# Fitting a minibinder to a sigma-70 region 4 protein

The surface this binder covers is mostly helical, with a hydrophobic strip, a patch around two tyrosines, and positive charges at the edges. It belongs to an RNA polymerase sigma-70 region 4 domain-containing protein from Eubacteriales. All structures and binding effects here come from computation, not experiment.

Target sequence: MTVEEVKHLLRIYYDIPQMIAEEFATIRNCRQEESKIELPAVNMTGMPSGKGMTSDRTANQALSSQWQYYENEVKECGKRIAQLQEQQNWLGTALNRMDPIDRQILQLAFMGDKHHRRKAYRRPPWKEVADVVGYSESQTRERARNAVTKLKLLSNQNVLAGMA

Starting binder, 80 residues: DDDDEEDQEIRDEAADFIEEVKEALKKEEDSEDEEKREDLELLLSILEFDFNNDFDQDVETLKETFDIYAPIFYEIYYLN

The two are predicted to dock like this:
């Protein structure tokens, strides 16, 4: 990952459960729409049952296209869920192994309020972060930069085997 | 010290929920409903990570996260 990708992942970390839940909701909606398209009649050929005659071929093709649209959406949702879970797993493990003060700095500076995430999240000034952790503003910025760089390096090393 | 007892109760509830999802998945292992089985497998993986991740061992976050996922399990397994 790049530095910007690591910072982005930190910013969304506490939102990931809600992002995953929204993807599941989309999957459920798509599957409900698919069930409305599937005809209750025989699907002996694996095609949507044509309730009309051969003159309804255009309607049957449209229904098949609707099925493919929803199937593709479900597949894409599943991919996004898997990516979010993998990112959450990696970052959570990496933060757990991090020096507690560096972790606290990243939480305050990038990750927002873990219990009450707000749409209008305001990143606190570095002075506020520094006051909480008890360092100078300059030291706090430097530790944050170094911590993000360590996360970037870990992401490039593929350190899955060292994770318990 | 009262926090320790409440924290353990929350963790026990989360563990019980994970076991319920595991039991549901076991029952669906041979099911023809591949979509339900896939969704349960994905949800279980997410739940196990969140429960076993010792980053930020805050039970309030754990509870909030599981409260987000519990309706999803109900919809997948019980509502079809």
């Amino acid at each position: 990952m790049t530095v910007e990708e690591v910072k982005h992942l930190l910013r969304i970390y506490y939102d990931i459960p809600q992002m995953i839940a929204e993807e599941f909701a989309t999957i459920r909606n798509c599957r409900q729409e698919e069930s409305k398209i599937e005809l209750p009649a025989v699907n002996m050929t694996g095609m949507p049952s044509g309730k009309g005659m051969t003159s309804d071929r255009t309607a049957n093709q449209a229904l098949s296209s609707q099925w493919q649209y929803y199937e593709n959406e479900v597949k894409e949702c599943g991919k996004r869920i898997a990516q979010l879970q993998e990112q959450q797993n990696w970052l959570g493990t990496a933060l757990n192994r991090m020096d507690p003060i560096d972790r606290q700095i990243l939480q305050l500076a990038f990750m927002g309020d873990k219990h009450h995430r707000r749409k209008a999240y305001r990143r606190p000034p570095w002075k506020e972060v520094a006051d909480v952790v008890g360092y100078s503003e300059s030291q706090t910025r430097e530790r944050a930069r170094n911590a993000v760089t360590k996360l970037k390096l870990l992401s490039n090393q593929n350190v899955l085997a060292g994770m318990a | 010290d009262d926090d320790d007892e409440e924290d353990q109760e929350i963790r026990d509830e989360a563990a019980d929920f994970i076991e319920e999802v595991k039991e549901a998945l076991k029952k669906e292992e041979d099911s023809e409903d591949e979509e339900k089985r896939e969704d349960l497998e994905l949800l279980l993986s997410i739940l196990e990570f969140d429960f076993n991740n010792d980053f930020d061992q805050d039970v309030e976050t754990l509870k909030e996260t599981f409260d987000i996922y519990a309706p999803i399990f109900y919809e997948i397994y019980y509502l079809n």

The binder meets the target through its helix 2, its helix 3 and the loop between them. Edited residues always belong to the binder, and the residues they touch to the target. Each trial builds on the running best.

## The binder's loop and helix 3

What does F55M do in the loop, where phenylalanine lies among target residues including Y13, Y14, L95 and M111? Predicted binding is far weaker. No reliable pose emerges, suggesting that a flexible chain cannot replace the broad, rigid ring.

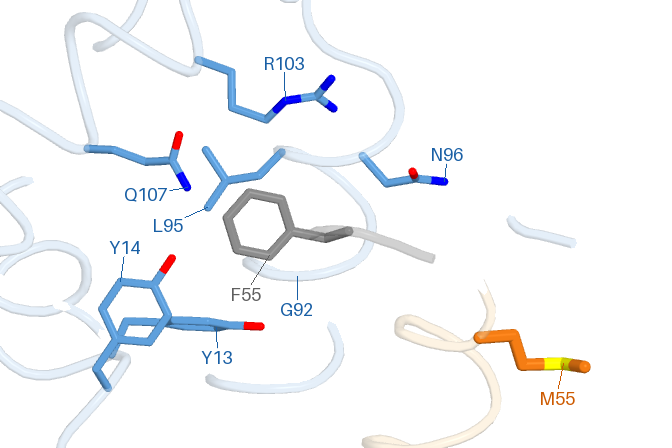
F55M overlaid on the earlier pose near target Y13, Y14 and L95, with the old side chain gray, the new orange and target residues blue. Throughout, dashed lines are the polar contacts of just the one model drawn; the text goes by what most predictions agree on, which may be fewer bonds.

How do E60Q and I68K fare, given that E60 rests against H115 and I68 against P17? The pair is far inferior by the score. The binder's placement becomes uncertain, perhaps because a charged lysine suits the nonpolar proline poorly, though E60Q could contribute.

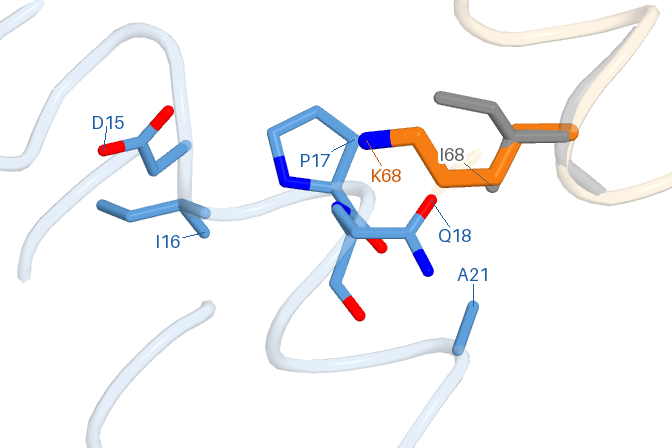
I68K overlaid on the earlier pose near target P17, Q18 and A21.

What about I72A with L79M? I72 covers A21 and F24, while L79 has no lasting partner. Predicted binding weakens sharply. There is no dependable pose, but alanine may be too short to cover this hydrophobic strip.

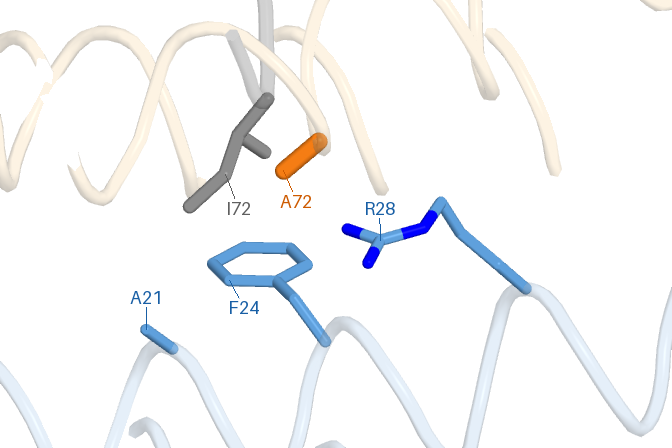
I72A beside target A21, F24 and R28.

What happens with Y69W and I72G, where Y69 touches P17 and I20, and I72 touches A21 and F24? This variant is also far inferior by the score. With the pose unresolved, the suspects are tryptophan's bulk and glycine, which offers no side chain and destabilizes helices.

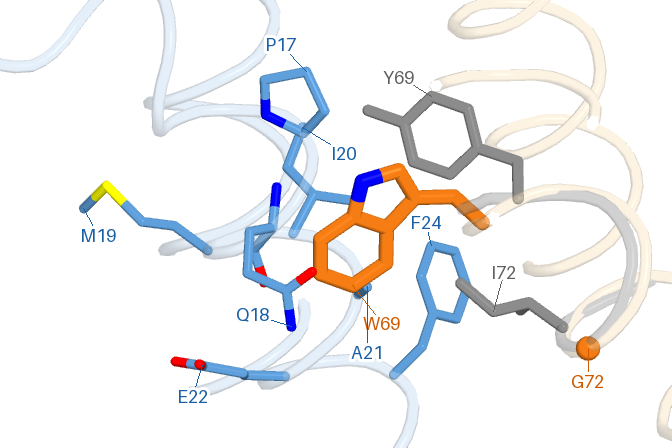
Y69W and I72G overlaid on the earlier pose near target P17, I20, A21 and F24.

How does the design take K36R, D54Y and I68L? K36 has no regular contact, D54 grazes N96, and I68 sits on P17. The result is much weaker predicted binding. No trustworthy pose remains to show which edit matters.

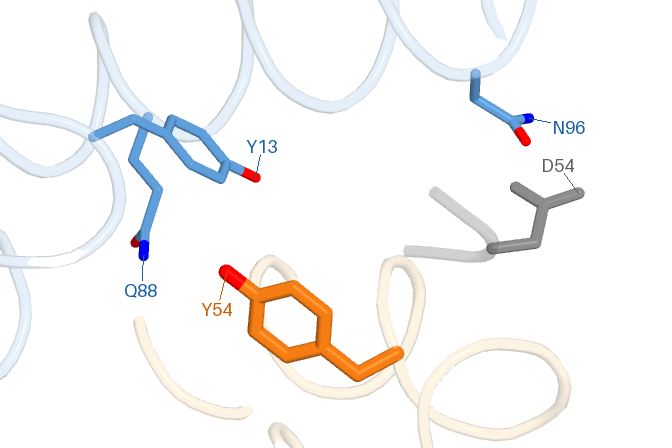
D54Y overlaid on the earlier pose near target Y13, Q88 and N96.

And I68L, Y69T and I72T, at positions that together cover P17, I20, A21 and F24? Predicted binding is weaker. The pose is again unclear, though small, polar threonines probably cover this strip poorly. The starting design remains the running best.

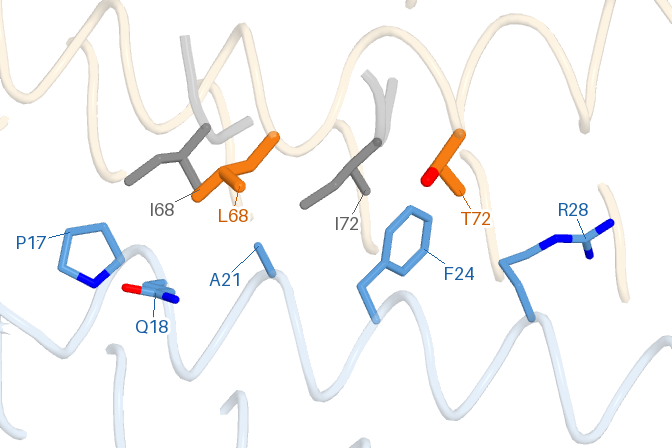
I68L and I72T beside target P17, A21 and F24.

## Along the edges and across the middle

What comes of D39N and E75D? D39 forms a salt bridge with R31, and E75 has a backbone hydrogen bond with target R28. Predicted binding is stronger, and both edits join the running best. In a shifted pose, N39 rests on F24, D75 packs against R28 and forms a salt bridge with it, and binder F49 reaches G92. The new seating may explain the gain, but neither edit can claim it alone.

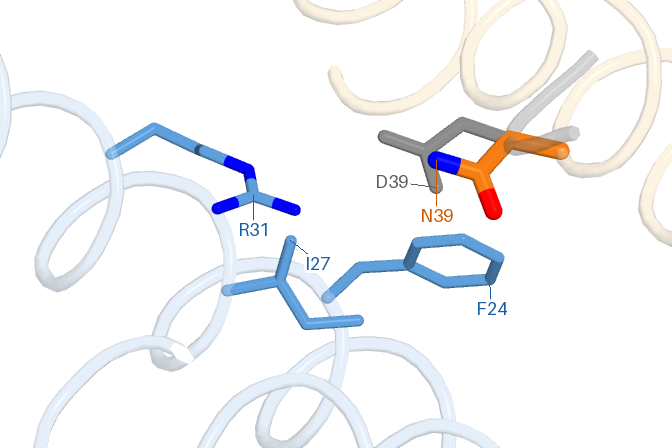
D39N beside target F24, I27 and R31.

How do F55E and I72V play out? F55 now touches Y13, G92, L95, N96 and R103, while I72 still covers A21 and F24. The pair is inferior by the score. The binder moves: E55 finds no stable partner, V72 lands on Q157, and binder D56 loses Y14 and K114. A carboxylate probably cannot settle where the ring sat.

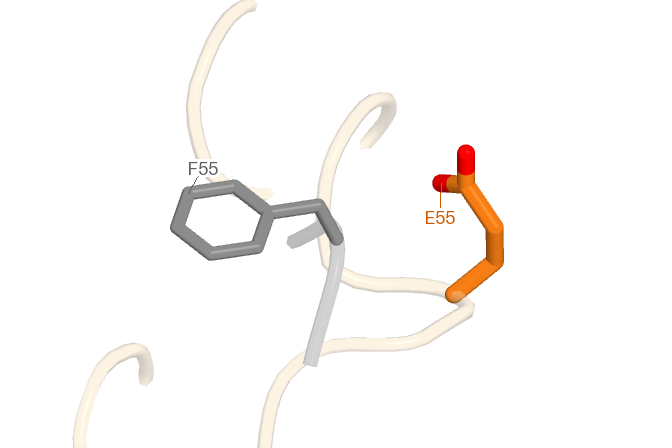
F55E, with the old binder overlaid on the new pose and no target residue near enough to draw.

What does D50T alone do, where the aspartate hydrogen-bonds to Q88? Predicted binding strengthens, so the edit is carried forward. T50 has no consistent target contact, so contacts do not explain the gain. A modelled hydrogen bond can be dispensable, perhaps because water competes for exposed polar groups.

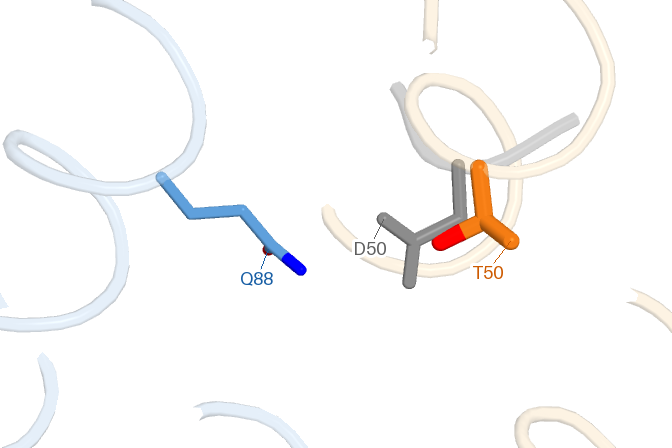
D50T beside target Q88.

What follows from D56Q, E60L and I72M? D56 hydrogen-bonds to Y14 and forms a salt bridge with K114, E60 touches H115, and I72 covers A21 and F24. Predicted binding is far weaker. L60 and M72 keep those partners, but Q56 switches to Y13, while binder F55 loses G92 and binder T65 loses P17. Losing the charge pair with K114 is a plausible cause, though untested alone.

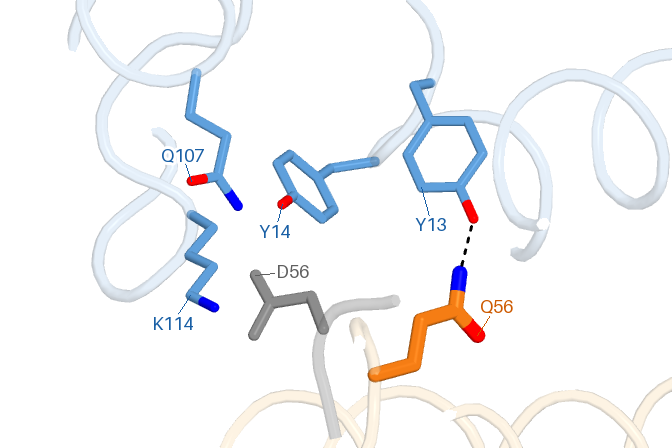
D56Q beside target Y13, Y14, Q107 and K114.

Where do E28L, D54A and I72V lead? Binder E28, in helix 1, has no steady partner, D54 now hydrogen-bonds to Y13, and I72 lies on A21 and F24. The variant is superior by the score and becomes the running best.

L28 still has no partner, A54 only brushes Y13, and V72 keeps A21 and F24, suggesting that the earlier F55E pairing suffered mainly from its glutamate. Backbone hydrogen bonds appear between binder F55 and Y13 and between binder D56 and K114, and binder T61 meets K114. A better seated loop may outweigh the loss of binder F49's contact with G92 and binder E64's salt bridge with R117.

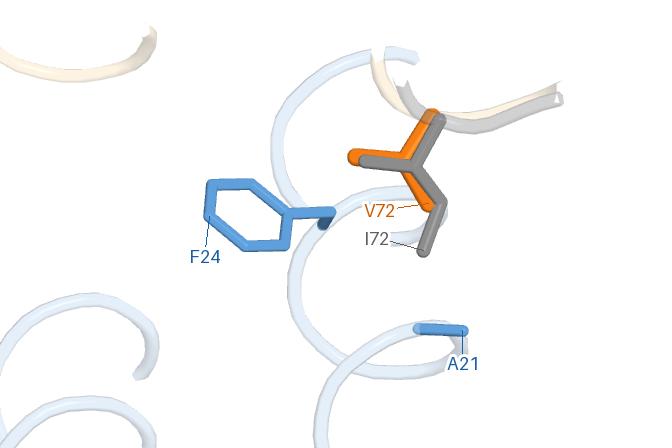
I72V beside target A21 and F24.

## Around the target's tyrosines

What do F55M and T61Y do together? F55 now has its backbone bond with Y13 and packs against Y13, G92, L95, R103, Q107 and M111, while T61 touches K114. Predicted binding weakens. M55 holds no steady contact, Y61 leans on Y14, and binder D56 loses hydrogen bonds to Y14, Q107 and K114. Either edit could be unseating the loop.

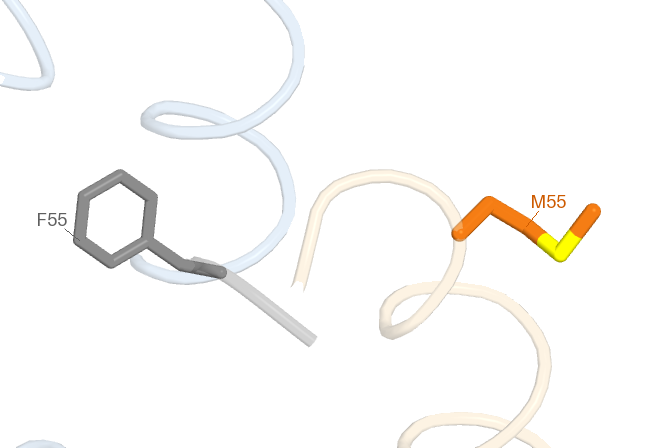
F55M, with the old binder overlaid on the new pose and no target residue near enough to draw.

How about L42F, F55W and D75H, where L42 touches I81, F55 occupies the Y13 patch and D75 rests on target R28? By the score, this variant is far inferior. No reliable pose is found. Larger rings may crowd the interface, and histidine gives up a negative charge beside an arginine.

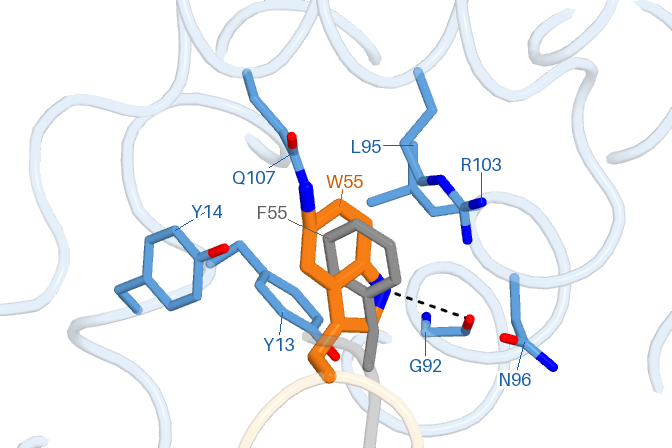
F55W beside target Y13, Y14, L95 and R103.

What if I46V accompanies F55M, with I46 starting on I20 and Q85, and F55 in the Y13 patch? Weaker predicted binding follows. The pose shifts, and V46 keeps its partners and adds F24. However, M55 again fails to engage, and binder D56 loses its bonds to Y14 and Q107. The missing ring is the likelier cause, since F55M alone also lowered predicted binding.

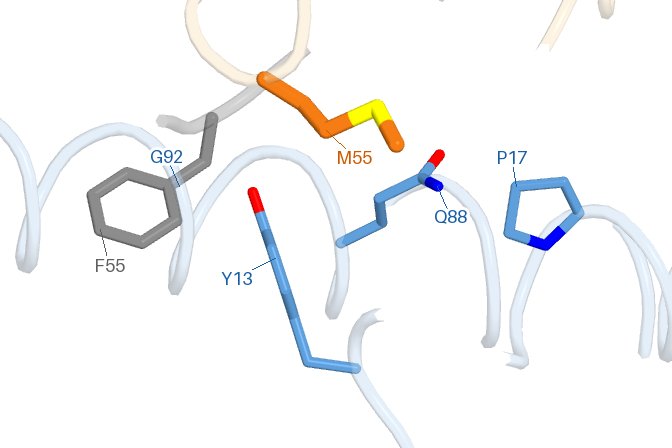
F55M near target Y13, P17, Q88 and G92, with the old binder overlaid on the new pose.

How do V59M and T61Y fare, when V59 has no regular partner and T61 touches K114? They are inferior by the score. M59 stays unengaged, while Y61 packs against Y14 and R117. Binder F55 gains Y14 but loses G92 and its backbone bond with Y13, and binder D56 loses its bond to Y14. The tyrosine may be displacing the loop.

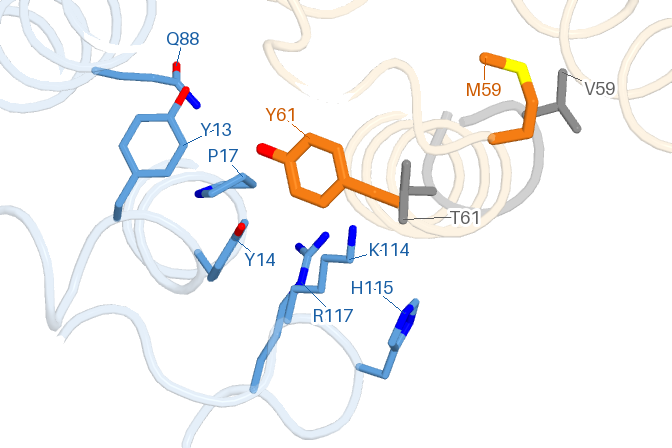
T61Y and V59M near target Y14, K114, H115 and R117.

What results from E35A with T61Y, where E35 forms a salt bridge with R31 and T61 touches K114? Predicted binding is weaker. A35 hardly reaches R31, and Y61 contacts Y14, K114 and R117. The lost salt bridge may matter, but every T61Y variant also breaks binder D56's bond to Y14, hinting that the added bulk disturbs the loop.

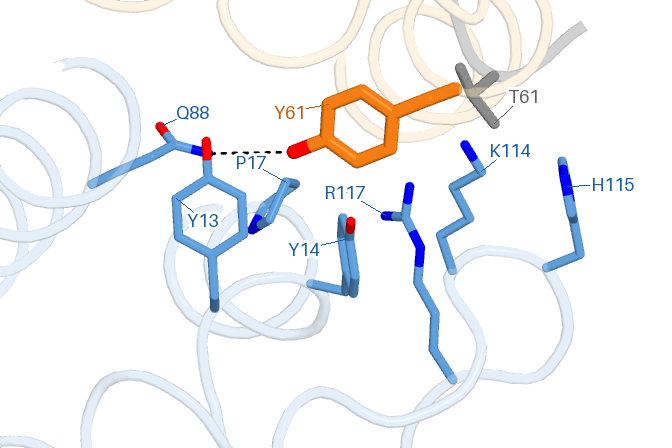
T61Y near target Y14, K114, H115 and R117.

## The whole interface

The best design carries E28L, D39N, D50T, D54A, I72V and E75D. Its predicted binding is far stronger than the starting design's, and its interface is modelled with confidence.

Final binder: DDDDEEDQEIRDEAADFIEEVKEALKKLEDSEDEEKRENLELLLSILEFTFNNAFDQDVETLKETFDIYAPVFYDIYYLN

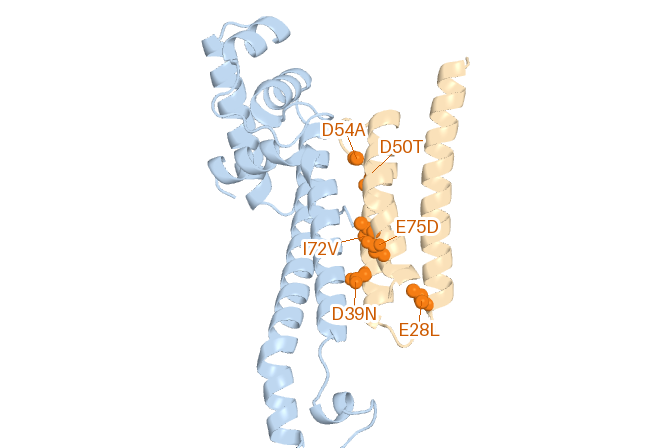
The final complex, with the target pale blue, the binder pale orange and side chains that differ from the start as orange spheres.

The predictions favor phenylalanine at binder position 55, against target Y13, L95 and M111, with aspartate at 56 bonding to Y14, Q107 and K114. Methionine at 55 scores lower even alone, as do the combinations containing glutamate or tryptophan there. A small side chain at 61 appears to suit this loop better than tyrosine.

Along the target's P17, I20, A21 and F24, the favored design keeps nonpolar cover from binder I68, Y69, V72 and I76. Valine or isoleucine fits at 72, whereas alanine, glycine, threonine and methionine appear only in lower-scoring combinations. On helix 2, binder L42, I46 and F49 pack against target I81, I20 and Q88, respectively.

At the edges, the predictions favor selective use of acids: binder E35 faces target R31, D58 faces K114, and D75 faces R28, while 39, 50 and 54 can be neutral. Above all, they argue against adding bulk or contacts at the cost of the loop's hold on the target.